How does a small helical protein hold on to a surface that is mostly greasy but carries positive charges too? That was the problem posed by this site on a DUF6475 domain-containing protein, where aromatic and aliphatic side chains lay alongside a lysine and an arginine. All structures and binding changes here came from computer predictions for each variant, and none was measured.

The target: MQTDQLDDFIALLTDVMAYYGKHTSSFMIDVWWGACQKFDYEQVAKAMQHHATDPDRGQFAPKVADIIRVLDGTTTDRAALAWGKVLDVMSRVGAYTDVVFDDPAIHAAVEDLGGWPKVCRTELKELSFLQHRFQEAHRAYTGRGQFDYPRRLAGDRSPDHDYERRGLPLPAPAVVGDQKRAALVYQGGGGTGKSNIHFVSLQVLGNGLLASPVRRLEAA

The starting minibinder, 63 residues long: SDAELAREILEFLLEIGEENGEEDTPAYKSLKKLYDDYIKGKIDDDEEFLEYFKKIVREFKNQ

Computed backbone of the complex, before any changes:
């Protein structure tokens, strides 16, 4: 959000909290603005509406966590960007190479679709259907916040690519996207690890909170 | 209350840190210590808790 949208945001937040019978304080405005500022106003407004219409959580005033998890997990741009990474790597890396993405929801979604080799072998005429299924799965996983996923997406172990059977070490996986985030995805996968890696790190989210003096608009 | 909101956002920051594997960072450790001290009653004044929270978050710019 841009600084010139602050009034619109305060109005939105005040209306949402009033619907739940809650007042807004200057501290509440500072925290919510700092947390939400990195997202587009329309995305923030849609996330507030999505919360209010949720049959379970919509009974309660949204916490910052409720809205940020929706913004982080359900933006159309995130699922579309994720698909762009998968599509690029399908053609450049192929079915026989293990891959690690910088987004654990990509790993979970590819596994739902039958695994990395199957995804790579999808015929051109079926790609739009695969894209739709992938984006639905990706949005579902990012909306959950926690889910099991494999540390790496295994390539096909055909006789010519079965390094273990041939007595060869497994090649390093192809790393896709931000290397630091991909390392976190790899570390957090495979059972007891963390199942969801946010776009925003603890450091970046914390830096947004209270970082800018929010100019108070005096009530006219 | 402002202290209740600070506790909620502190819990969320800790959850993000745990989900991202950031438990070994100074930022996570500072937030975790404050949270535990508040929940266990070592910091029993809401205004004191709120001021410590603000101090820790503002120090994130220096990291």
């Amino acid at each position: 959000m841009q600084t010139d949208q602050l009034d619109d945001f305060i109005a939105l937040l005040t209306d949402v909290m009033a619907y739940y019978g809650k007042h807004t304080s200057s501290f509440m405005i500072d925290v919510w603005w700092g947390a939400c500022q990195k997202f587009d106003y329309e995305q923030v407004a849609k996330a507030m509406q999505h919360h209010a219409t949720d049959p379970d959580r919509g009974q309660f005033a949204p916490k910052v966590a409720d809205i940020i998890r929706v913004l982080d997990g359900t933006t159309t741009d995130r699922a579309a960007l994720a698909w762009g990474k998968v599509l690029d790597v399908m053609s450049r890396v192929g079915a026989y190479t293990d891959v690690v993405f910088d987004d654990p929801a990509i790993h979970a979604a590819v596994e739902d679709l039958g695994g990395w080799p199957k995804v790579c072998r999808t015929e051109l005429k079926e790609l739009s259907f695969l894209q739709h299924r992938f984006q639905e799965a990706h949005r579902a996983y990012t909306g959950r916040g926690q889910f099991d996923y494999p540390r790496r997406l295994a390539g096909d172990r055909s006789p010519d690519h079965d390094y273990e059977r041939r007595g060869l070490p497994l090649p390093a996986p192809a790393v896709v996207g931000d290397q630091k985030r991909a390392a976190l995805v790899y570390q957090g996968g495979g059972g007891t690890g963390k199942s969801n890696i946010h776009f925003v790190s603890l450091q970046v989210l914390g830096n947004g909170l209270l970082a800018s003096p929010v100019r108070r608009l005096e009530a006219a | 209350s402002d202290a209740e909101l600070a506790r909620e956002i502190l819990e969320f920051l800790l959850e993000i840190g745990e989900e991202n594997g950031e438990e070994d960072t100074p930022a996570y450790k500072s937030l975790k210590k404050l949270y535990d001290d508040y929940i266990k009653g070592k910091i029993d004044d809401d205004e004191e808790f709120l001021e410590y929270f603000k101090k820790i978050v503002r120090e994130f710019k220096n990291q």

The binder's first helix ran from the target's F27, M28 and V31, past its R69, to its L202 and L205. The second helix also touched L202, while the third met F27 and the target stretch from Q203 to A211. Each design was made from the best one so far, called the parent.

The F60->M substitution was predicted to be roughly neutral for affinity. In the binder's third helix, F60 had rested against target G206 and N207. Methionine lay against L202 and G206 instead and kept the backbone hydrogen bond to target Q203, suggesting that the ring was dispensable. The parent stayed.

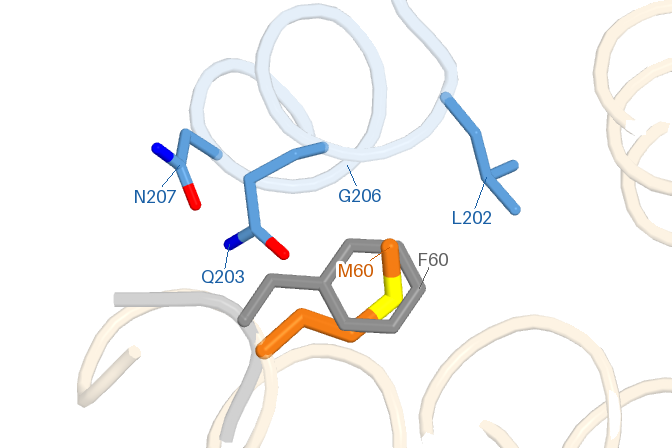
F60->M, with the old side chain in gray, the new in orange, and target L202, Q203, G206 and N207 in blue. Throughout, dashed lines are the polar contacts of just the one model drawn; the text counts only contacts that most of the models share.

The E15->K variant was modelled as binding far less tightly than the parent. E15, on the first helix, had formed a salt bridge with target R69. No reliable pose emerged for the variant, but lysine probably turned that attraction into repulsion between like charges.

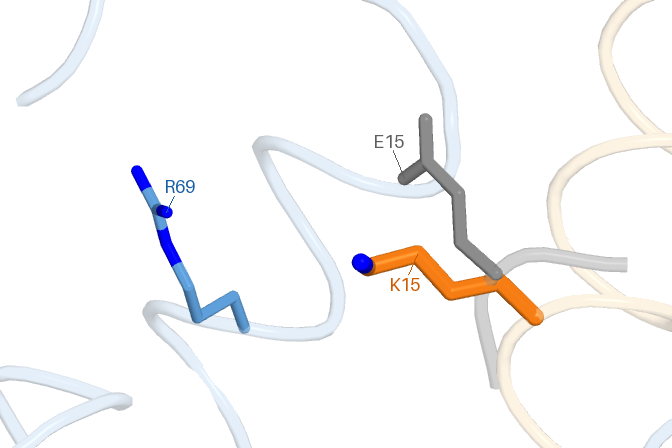
E15->K beside target R69.

The computed affinity of the A6->F variant came out far behind the parent's. The binder's small A6 had sat against target F27, and the variant could not be placed with confidence. A plausible reading is that a methyl group let the first helix approach closely where a phenyl ring had no room.

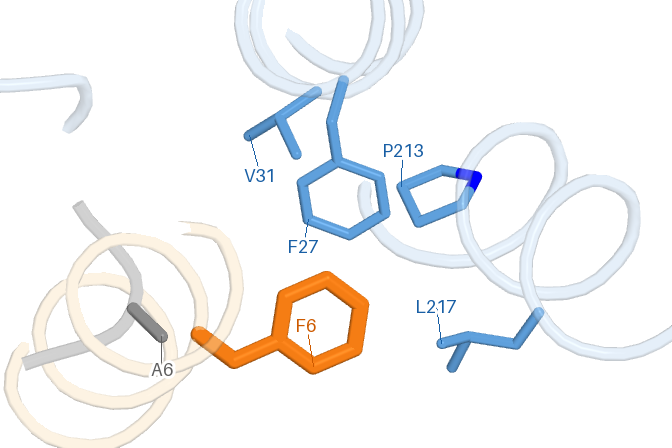
A6->F with target F27, V31, P213 and L217.

Taken together, F12->R and F60->L appeared to strongly disfavor predicted binding. Binder F12 had nestled among target A65, I68, R69 and L205, while F60 lay by G206 and N207. The new arrangement was uncertain. Putting a positive charge into a greasy patch beside R69 seems the likelier culprit, though neither mutation was tried alone.

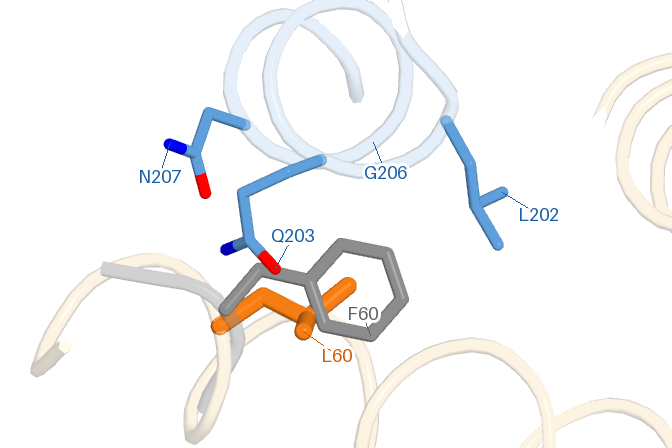
F60->L, overlaid on the parent's pose, with target L202, Q203, G206 and N207.

With I16->Y installed, the design was expected to be an inferior binder. This first-helix tyrosine kept isoleucine's contacts with target H198, L202 and L205 and reached V200, hydrogen bonding to its backbone. Other contacts appeared too, but binder L5, E8 and V57 lost touch with target V31, K63 and L209, respectively. Accommodating the ring may have disturbed the fit farther away.

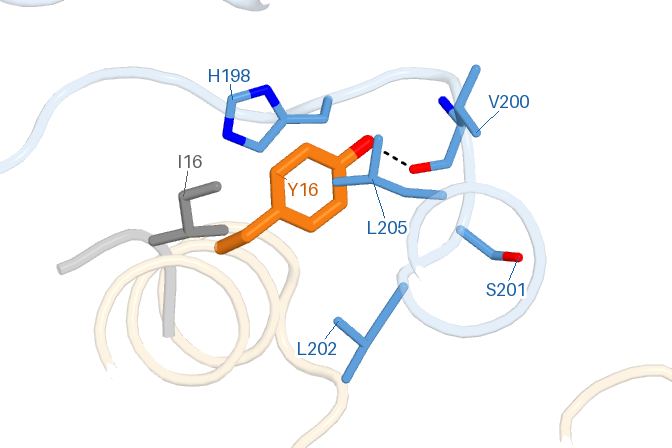
I16->Y among target H198, V200, S201, L202 and L205.

Applied to the parent, A6->F and L31->Y heavily disfavored modelled binding. Binder A6 had touched target F27, and L31, on the binder's second helix, had touched target L202. There was no trustworthy pose to inspect. Since A6->F had been very damaging alone, the result said little about the tyrosine.

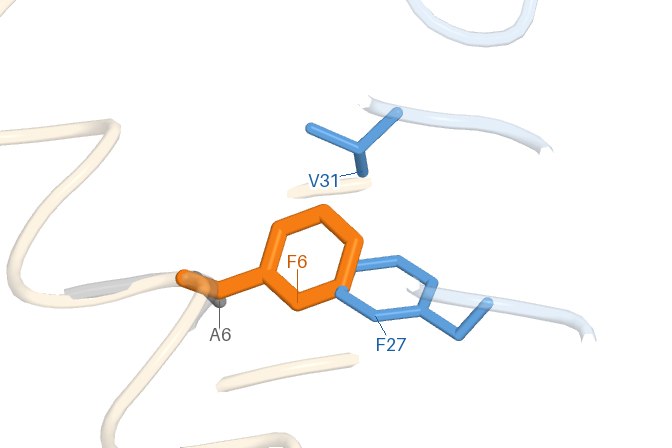
A6->F, overlaid on the parent's pose, with target F27 and V31.

The L5->F substitution enhanced predicted affinity. Near the start of the first helix, leucine had contacted target F27, M28 and V31. Phenylalanine kept all three and extended to W32 and V64, so its broad, nonpolar ring probably filled this hydrophobic hollow more completely. This design became the parent.

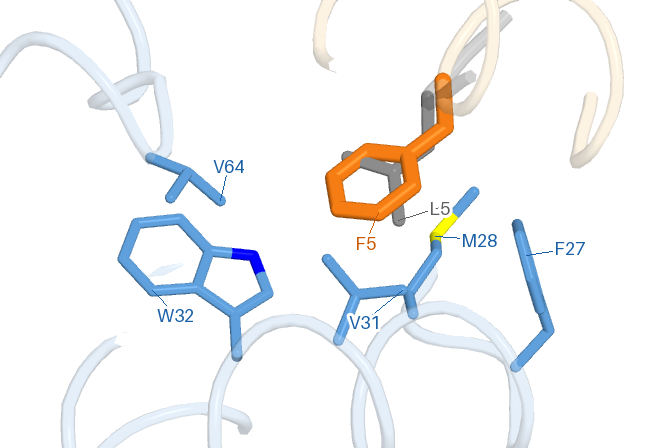
L5->F among target F27, M28, V31, W32 and V64.

The variant with E19->N and L50->I was computed to bind about as tightly as its parent. Binder E19 gave up a salt bridge to target R69, and asparagine only grazed target L184, N196 and I197. On the third helix, isoleucine met target F27 as leucine had. Either that bridge mattered little or something offset its loss, perhaps a new hydrogen bond from the backbone of binder G21 to target K180. Neither mutation was kept.

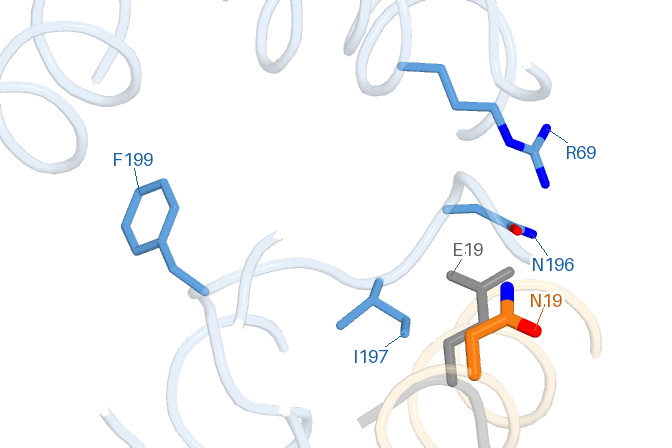
E19->N with target R69, N196, I197 and F199.

Set against the parent, the modelled affinity of I9->V came out ahead. Valine is one carbon smaller than isoleucine, yet from the first helix it touched the same target residues, V31 and V64. The contacts therefore did not explain the gain, although a smaller neighbor might have suited the binder's new F5. V9 was carried forward alongside it.

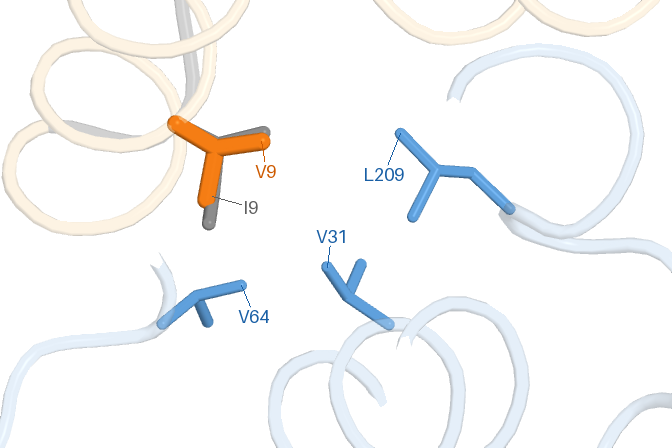
I9->V with target V31, V64 and L209.

As a pair, I16->L and F60->Q appeared to favor binding in the prediction. In this parent, I16 had touched target H198 and L202, whereas leucine, which branches farther from the backbone, lay against V200, S201, L202 and L205. Glutamine merely brushed target N207, giving up F60's packing and its backbone hydrogen bond to Q203.

Nearby, binder N20 gained contact with target S201, and binder E22 gained a hydrogen bond to the backbone of target Q203, while hydrogen bonds to target H198 and N207 disappeared. A better fit around L202 could account for the improvement, but neither mutation can be credited alone. Both joined the parent.

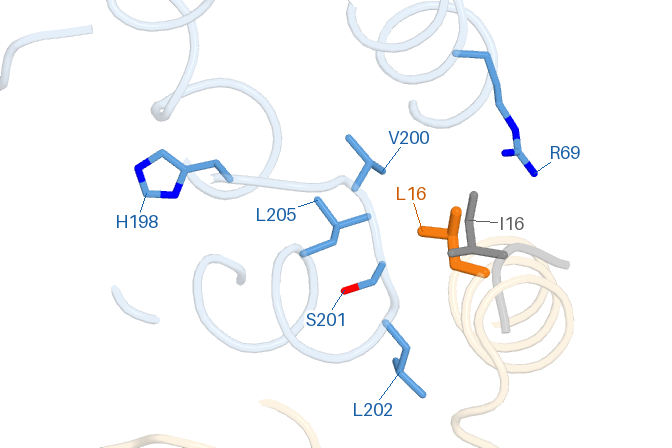
I16->L with target R69, H198, V200, S201, L202 and L205.

With F5->W and E19->A in place, the design was predicted to be a far poorer binder. F5 had occupied the hollow by target W32, and E19 had paired with target R69. No dependable pose was found. Tryptophan may have been too bulky, especially as an earlier design had tolerated losing the E19 bridge, but the two effects were not separated.

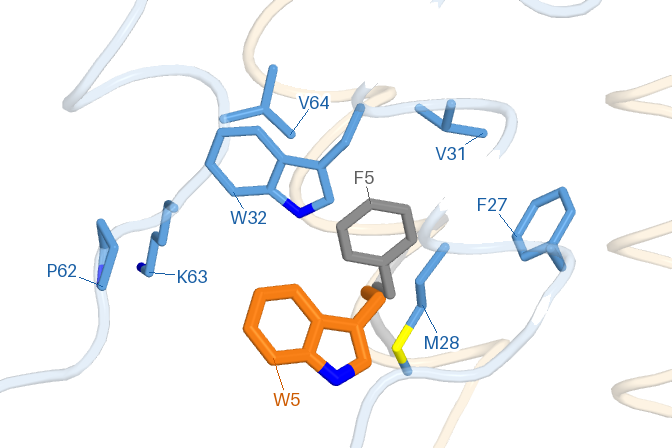
F5->W, overlaid on the parent's pose, with target residues including F27, M28, V31, W32 and V64.

Added to the parent, L13->M and K61->R left computed binding about level. On the first helix, methionine kept leucine's contacts with target L202 and L209 but lost L205. Near the binder's end, K61 had only skimmed target N207, while arginine touched A211 and hydrogen bonded to the backbone of L210. The changes may have cancelled, or each may have mattered little. The parent was retained.

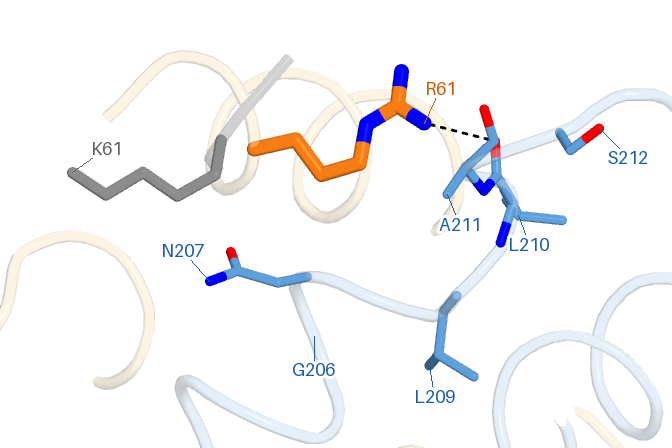
K61->R, with the parent overlaid on the variant's pose, near target N207, L209, L210 and A211.

The F5->Y substitution sharply reduced predicted affinity. Tyrosine adds only a hydroxyl to the ring that had sat among target F27, M28, V31, W32 and V64. With the variant's placement unresolved, the cause remained an inference: the hollow may have lacked either space for that group or a hydrogen-bonding partner to repay its removal from water.

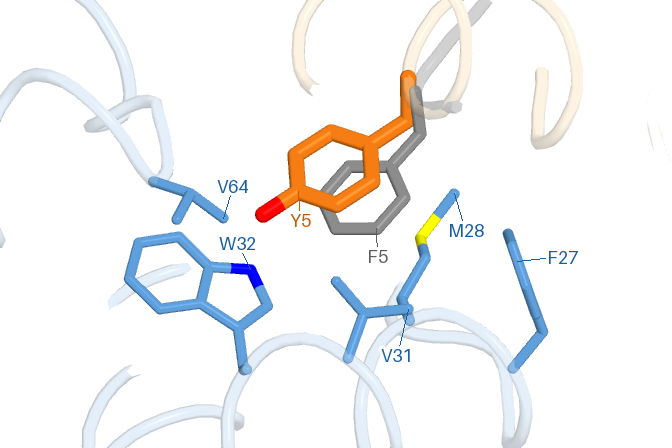
F5->Y, overlaid on the parent's pose, among target F27, M28, V31, W32 and V64.

The E22->N variant was expected to bind less tightly than the parent. From the loop after the first helix, E22 had leaned on target L202 and hydrogen bonded to the backbones of L202 and Q203. Asparagine made no lasting contact, and binder L16 came away from target V200, S201 and L205. The shorter, neutral side chain apparently could not hold this segment in place.

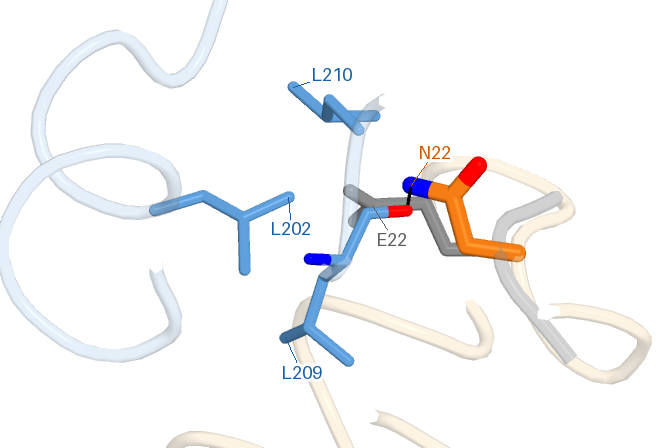
E22->N, with the parent overlaid on the variant's pose, near target L202, L209 and L210.

The computed affinity of E22->G fell behind the parent's. Glycine lost glutamate's hydrogen bonds and only grazed target L209. The pose shifted, parting binder L16 from target V200 and L205, and binder N20 from target S201. As with asparagine, binder F12 picked up target V64, apparently too little to compensate. Both results suggested that E22 supported the packing around it.

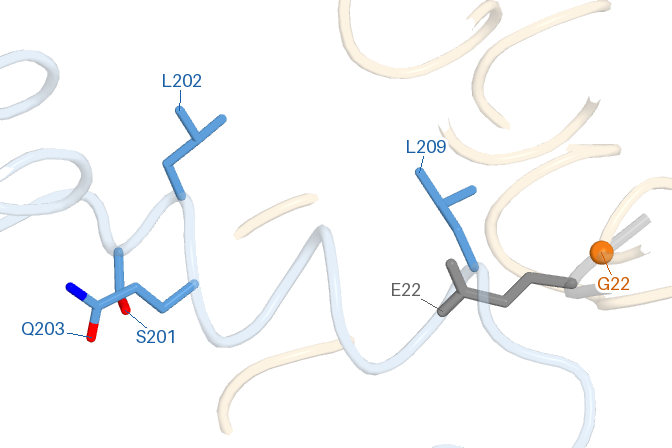
E22->G with target S201, L202, Q203 and L209.

The best design overall carried L5->F, I9->V, I16->L and F60->Q. It had a confidently modelled interface and was predicted to bind far better than the start.

Its sequence: SDAEFAREVLEFLLELGEENGEEDTPAYKSLKKLYDDYIKGKIDDDEEFLEYFKKIVREQKNQ

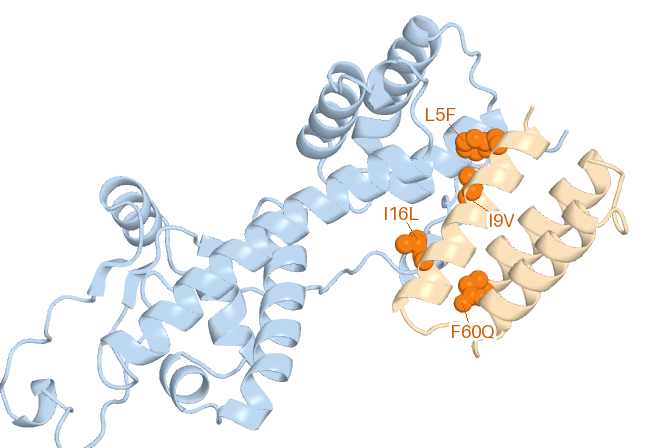
The final complex, with the target in pale blue, the binder in pale orange and the mutated side chains as orange spheres.

For this target, the predictions favored a first helix with carefully sized hydrophobic side chains. That meant phenylalanine at binder position 5 for the hollow by target W32, alanine at 6 against F27, and valine at 9 against V31 and V64. Farther along, binder F12, L13 and L16 covered the surface around target L205, though their individual contributions were not isolated.

The predictions also favored two glutamates, binder E15 to pair with target R69 and E22 to hold the target backbone at L202 and Q203. Binder position 60 was more forgiving. The things to avoid were a positive charge at 15, a bulky ring at 6, tyrosine at 5 or 16, and a short, neutral residue at 22. Tryptophan at 5 and arginine at 12 looked risky as well, but only on the evidence of paired mutations.